Biochemist: The target is a leucine-rich repeat protein from Bacteroides, possibly one domain of it: MTGCKYWGCNSLTDINFSDNITFIDDNAFWECTSLTSMLLPKSIAGIGDNAFTGCTNLTKIYINREEPPFIEKRTFYRTNGELVIYVPKGCKERYKNSETWRTLNIIEME

The starting design is a 63-residue minibinder: QRYRGDPLYVKPDGSVTVYLYDEDGQPMPIPIRVEDVEDYDIEAEVEVDEDGNVTLNIYVTPR

Where do they meet?

Structural biologist: Binder strand 5 makes backbone hydrogen bonds along target Ser11 to Ser18, while strand 3 bonds to target Thr22, Phe23 and Asp25. Apolar binder side chains meet target Trp7, Leu12, Ile15, Phe17, Ile21 and Phe29. All structures and binding changes here are computed predictions, not observations.

Biochemist: What do Y3F, K11Y and I42V do together?

Structural biologist: They are expected to help, and this design becomes the running best. Binder loop residue 3 loses its hydroxyl and its contact with target Trp7, while binder Leu20 gains one with target Leu12. Positions 11 and 42, in strands 1 and 4, have no steady contact before or after. No single mutation can be credited.

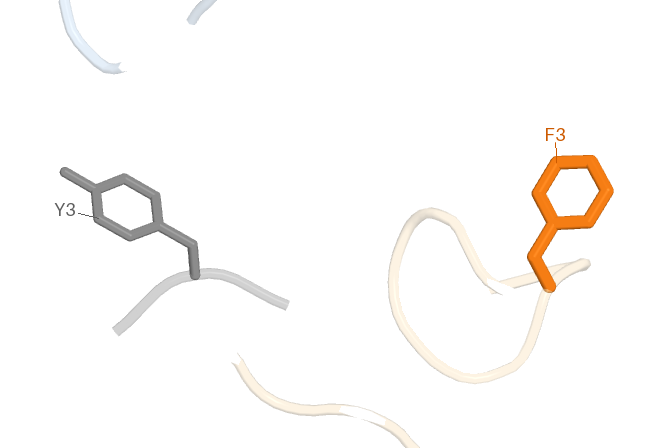
Y3F, with the old binder overlaid on the new pose and no target residue near enough to draw; close-ups show old side chains gray, new ones orange and target residues blue. These views use one predicted model apiece and draw its polar contacts as dashes; the text follows the consensus of the predictions, so the two can differ.

Biochemist: And L56K on that background?

Structural biologist: Predicted affinity is far lower. Binder Leu56, in strand 5, makes backbone bonds to target Asp14 and Asn16, but with lysine the binder cannot be placed reliably. Possibly a charge is poorly tolerated near target Leu12 and Ile15.

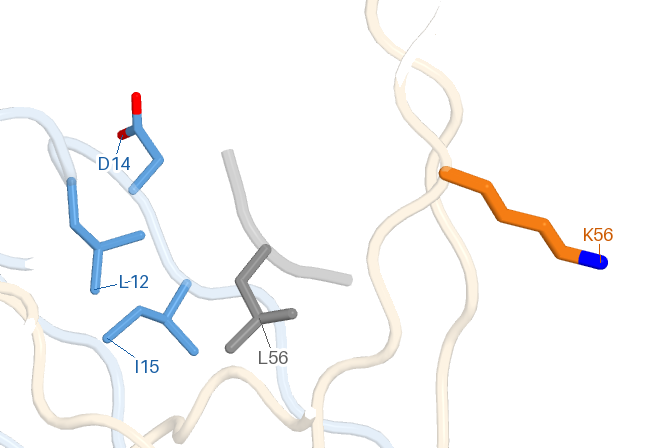
L56K overlaid on the earlier pose, with target Leu12, Asp14 and Ile15.

Biochemist: What about Y19R, E23N and V60M?

Structural biologist: They are expected to hurt badly, again leaving no reliable pose. In the running best, binder Tyr19 and Glu23 only graze target Trp7 and Asn10, whereas binder Val60 rests against target Ser18, Asn20 and Ile21. A longer methionine might fit poorly there, but its effect isn't isolated.

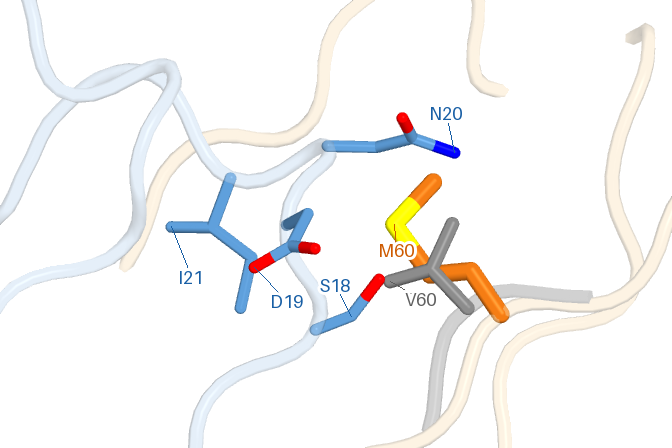
V60M with target Ser18, Asp19, Asn20 and Ile21.

Biochemist: How do R33L and T55H fare?

Structural biologist: Predicted affinity is lower. In strand 3, binder Leu33 keeps the backbone bonds to target Thr22 and Phe23 but loses arginine's salt bridge to target Asp25. Binder His55 touches target Asp14, as threonine does. Binder Val34 and Glu35 also let go of target Asn20, so several causes are possible.

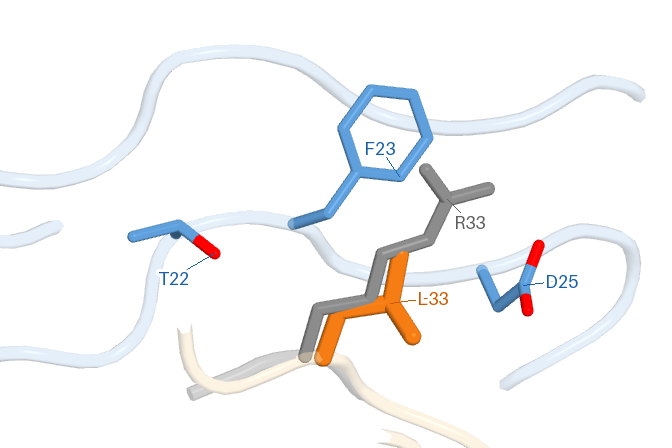
R33L with target Thr22, Phe23 and Asp25.

Biochemist: And T55Q with N57L?

Structural biologist: This pair is expected to hurt greatly. In strand 5, Gln55 still meets target Asp14, but Leu57 merely lies against target Asn16, where asparagine forms a hydrogen bond. Binder Val60 also loses target Ile21. Depriving the target amide of a polar partner may be costly, though either mutation could be responsible.

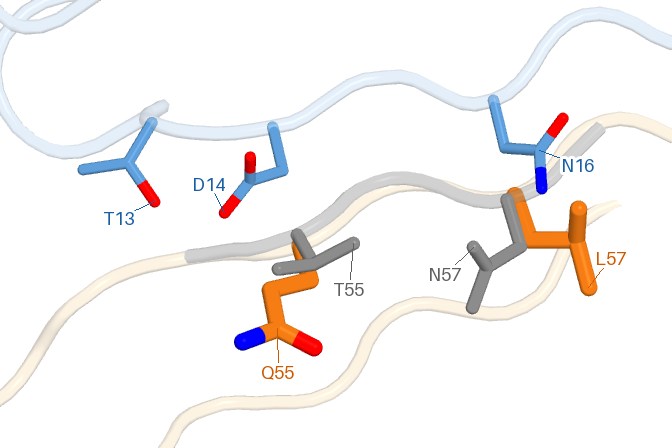
T55Q and N57L with target Thr13, Asp14 and Asn16.

Biochemist: What happens with P7E and T17V?

Structural biologist: Predicted affinity is higher, and both join the running best. Neither position, in strands 1 and 2, holds a steady target contact before or after, so the contacts don't explain it. Removing proline and adding valine can each favor a strand, which might support the fold.

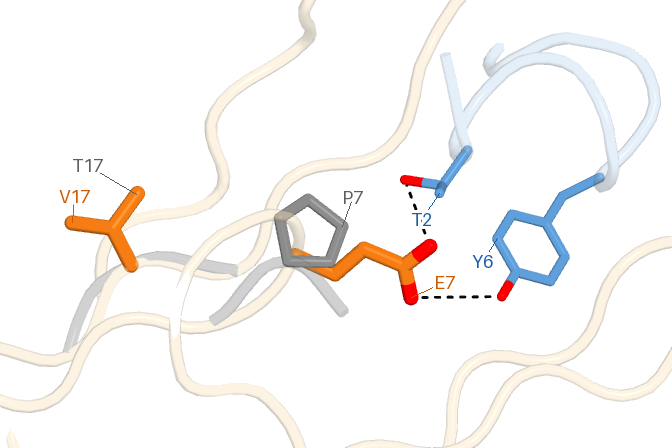
P7E and T17V with target Thr2 and Tyr6.

Biochemist: What does L56Y do?

Structural biologist: It is expected to hurt severely. Binder Tyr56 keeps leucine's backbone bonds and its packing against target Ile15, but the pose shifts, separating binder Leu20 from target Leu12 and binder Ile32 from target Ile24. Taken with lysine, this suggests that the site prefers a moderately sized apolar side chain.

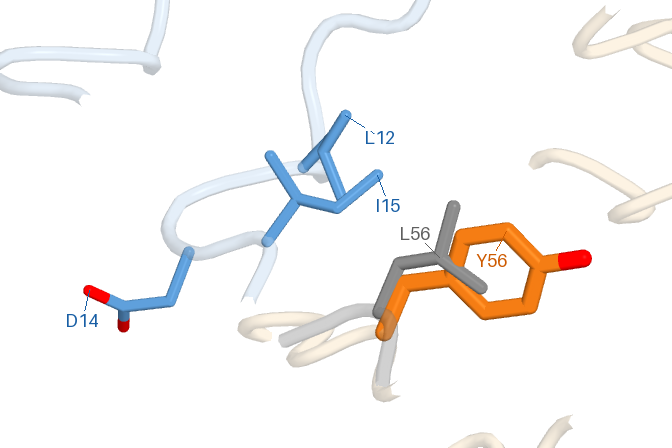
L56Y with target Leu12, Asp14 and Ile15.

Biochemist: And D39K?

Structural biologist: Predicted affinity is about the same, so the running best stays. This binder loop position has no lasting target contact with either charge, although the pose moves and binder Ile32 loses target Ile24.

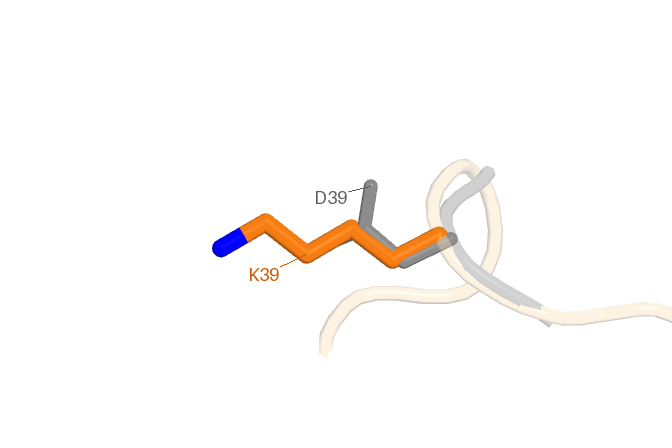
D39K, with no target residue close enough to draw.

Biochemist: How about R63K?

Structural biologist: Little change is expected, and it isn't kept. Neither positive side chain engages the target steadily from the binder's end. Binder Ile32 again loses target Ile24, apparently at little cost.

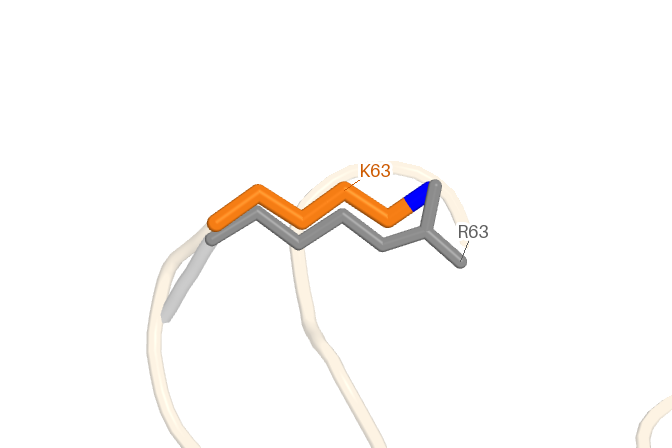
R63K, with no target residue within drawing range.

Biochemist: What of E50D?

Structural biologist: It is expected to be neutral and is left out. The side chain shortens but stays acidic, at a binder loop position without a steady target partner.

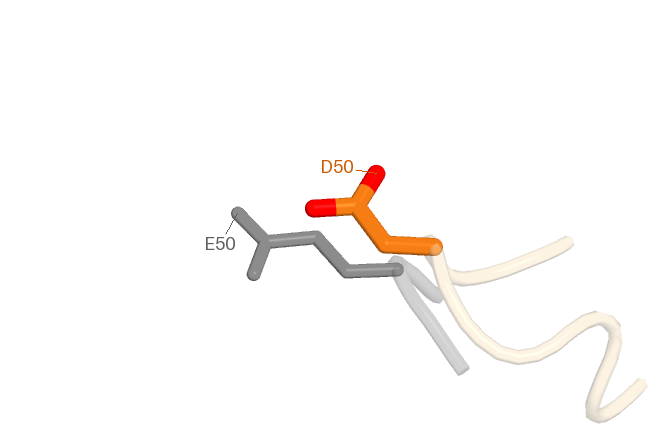
E50D, with no target residue near enough to show.

Biochemist: And D6H?

Structural biologist: It is expected to help, giving a new running best. Neither aspartate nor histidine at this strand 1 position contacts the target steadily, but the pose shifts. Binder Met28 gains target Gly8, while binder Val34 and Glu35 trade target Asn20 for Ile21 and Thr22, respectively. Binder Leu20 loses target Leu12. The benefit belongs to this mutation, though it appears indirect.

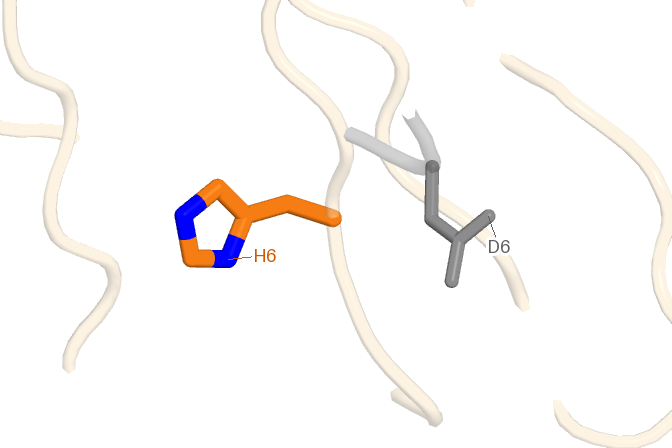
D6H, with the old binder overlaid on the new pose and no target residue close enough to draw.

Biochemist: What does R63K do on this background?

Structural biologist: Predicted affinity is again essentially unchanged. Neither residue has a steady target contact, and the binder keeps Arg63.

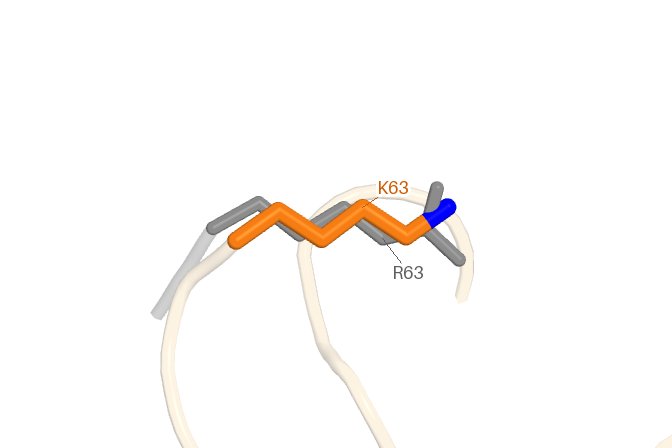
R63K, with no target residue near enough to appear.

Biochemist: How about R33L, Y40R and V54S?

Structural biologist: Predicted affinity is much lower. Binder Leu33 gives up the salt bridge to target Asp25, and Arg40, in strand 4, hydrogen-bonds to target Asn20 where tyrosine packs. In strand 5, Ser54 keeps valine's backbone bonds and contact with target Leu12, but swaps packing for a hydrogen bond at target Ser11. The new polar bonds may not repay the lost apolar surface, though the three effects can't be separated.

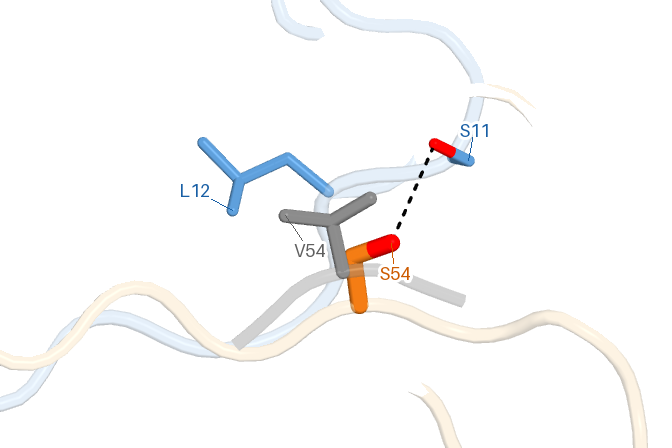
V54S with target Ser11 and Leu12.

Biochemist: And I30V, R33P and V34T?

Structural biologist: They are expected to hurt a great deal. Binder Pro33 touches target Phe17 and Ile24, but the salt bridge and the backbone bonds to target Thr22 and Phe23 vanish, as does binder Pro31's bond to target Asp25. The shorter binder Val30 only brushes target Phe29, while binder Thr34 retains target Ile21. Proline lacks a backbone amide hydrogen, so disrupted strand pairing is a plausible, unproven cause.

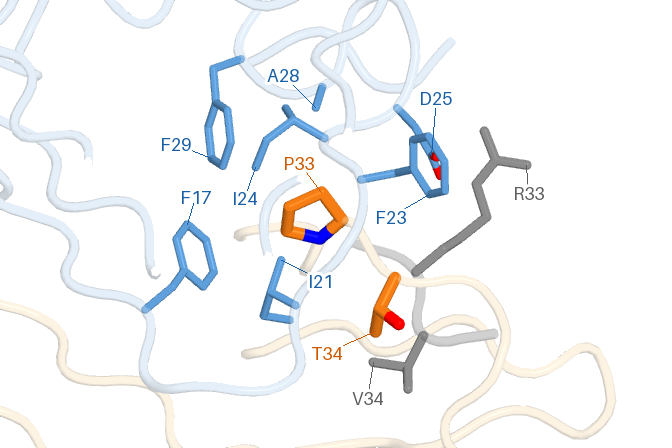
R33P and V34T, with the old binder overlaid on the new pose, beside target Phe17, Ile21, Phe23, Ile24, Asp25, Ala28 and Phe29.

Biochemist: What does E35F do?

Structural biologist: Predicted affinity holds about level, and it isn't carried forward. Like glutamate, phenylalanine in this binder loop rests on target Thr22 and bonds to it through the backbone, which may explain the tolerance. New contacts from binder Gln26 to target Tyr6 and binder Val54 to target Trp7 bring no clear net gain.

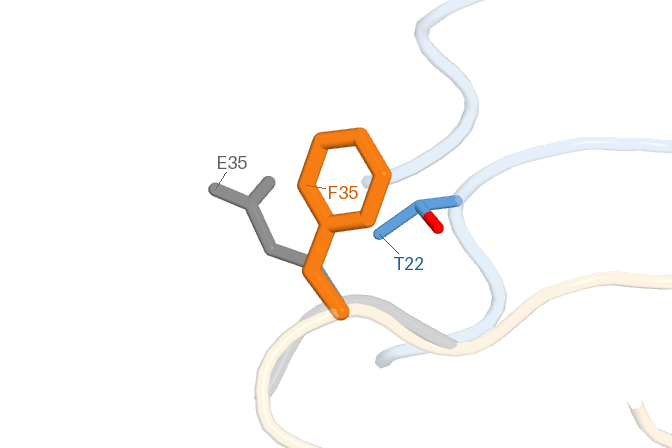
E35F with target Thr22.

Biochemist: And F3I with R33E?

Structural biologist: They are expected to make little difference, so the running best stands. Binder Ile3 reaches target Cys9, where phenylalanine has no steady partner. Binder Glu33 keeps the backbone bonds but puts a negative charge beside target Asp25. The salt bridge therefore looks dispensable, unless the other mutation compensates.

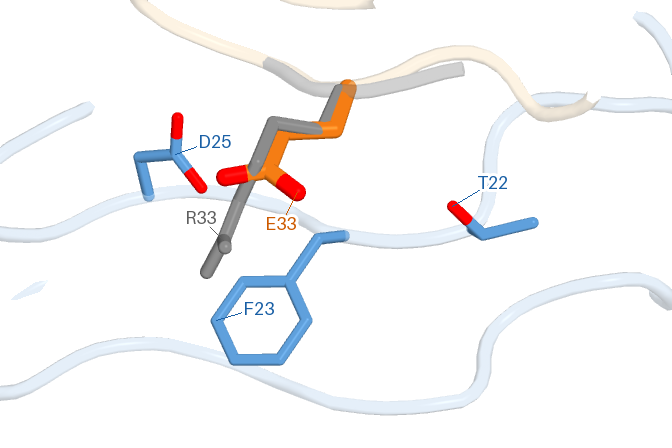
R33E with target Thr22, Phe23 and Asp25.

Biochemist: How do F3E and Y59F fare?

Structural biologist: They are expected to hurt. Binder position 3 still lacks a steady contact, and either ring at position 59, in strand 5, only skims target Ser18. Binder Val34 and Glu35 return to target Asn20, and binder Val60 loses its bond to that residue. The mutated residues' own contacts don't explain the decline.

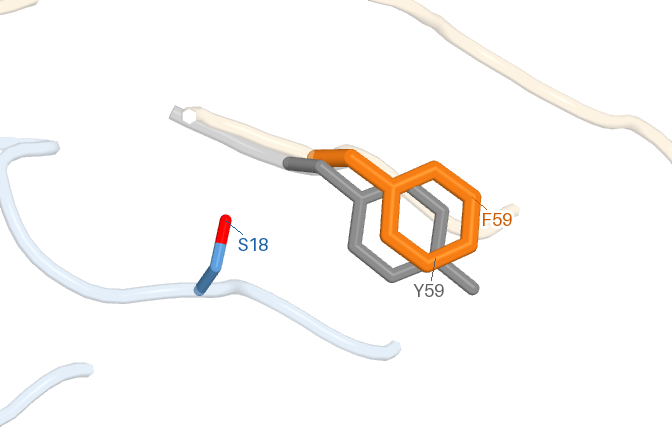
Y59F with target Ser18.

Biochemist: What about Y21V, D22M and P31L?

Structural biologist: This design's predicted affinity is lower. Binder Leu31 keeps proline's backbone bond to target Asp25 but loses target Ala28. Binder positions 21 and 22, in strand 2, have no steady contact either way. The compact proline ring may fit better, or the strand 2 mutations may disturb the fold.

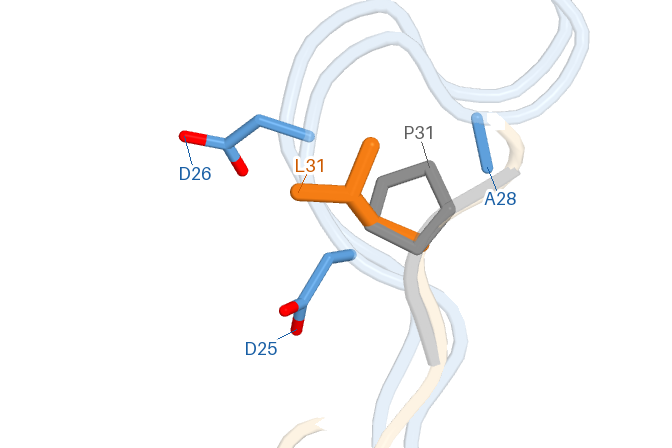
P31L with target Asp25, Asp26 and Ala28.

Biochemist: And I30V, I32F and Y40S?

Structural biologist: Predicted affinity is about the same, and none is kept. Binder Val30 still reaches target Phe29. Binder Phe32 retains target Ile21 and trades target Ile24 for Phe17, while the small binder Ser40 hardly reaches target Asn20. This apolar patch seems to accept different shapes, although gains and losses could be cancelling.

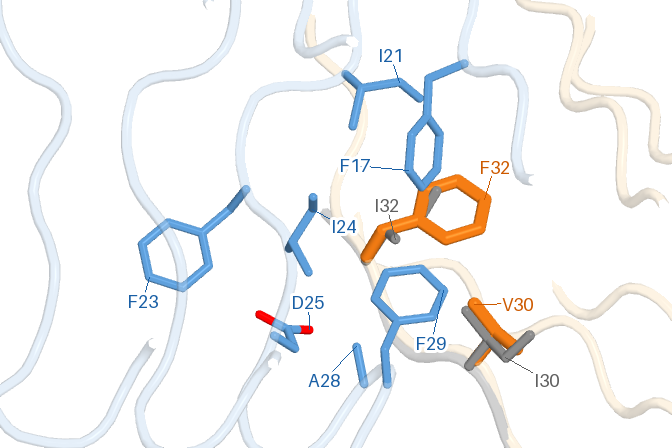
I32F and I30V with target Phe17, Ile21, Phe23, Ile24, Asp25, Ala28 and Phe29.

Biochemist: Which design is best overall?

Structural biologist: The one carrying Y3F, D6H, P7E, K11Y, T17V and I42V: QRFRGHELYVYPDGSVVVYLYDEDGQPMPIPIRVEDVEDYDVEAEVEVDEDGNVTLNIYVTPR

Its predicted affinity is far higher than the starting design's, and its interface is modelled with confidence. None of the mutated residues contacts the target steadily, which suggests that they act through the fold or pose.

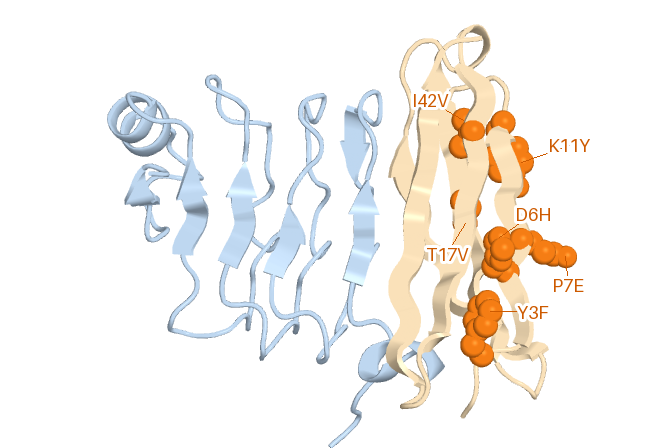
The whole final complex, with the target pale blue, the binder pale orange and side chains that differ from the start as orange spheres.

Biochemist: So what does this target want from a binder?

Structural biologist: The predictions favor two strands bonded to the target's backbone. In strand 5, they favor moderately sized apolar side chains: binder Val54 against target Leu12, binder Leu56 against target Ile15, binder Ile58 against target Phe17 and Ile21, and binder Val60 against target Ile21. Between these, polar Thr55 and Asn57 meet target Asp14 and Asn16. Only position 56 is tested alone, and position 58 is never varied.

In strand 3, they favor apolar residues at positions 30 and 32, facing target Phe29 and Ile21, and compact Pro31 beside target Ala28. Binder position 33 should keep its backbone bonds to target Thr22 and Phe23. Arginine does so, though its charge may be optional.

They disfavor lysine or tyrosine at binder position 56 and, less certainly because other mutations accompany them, proline or leucine at 33, serine at 54, leucine at 57 and methionine at 60. The predicted gains come from keeping these interface residues and changing positions away from the contact surface.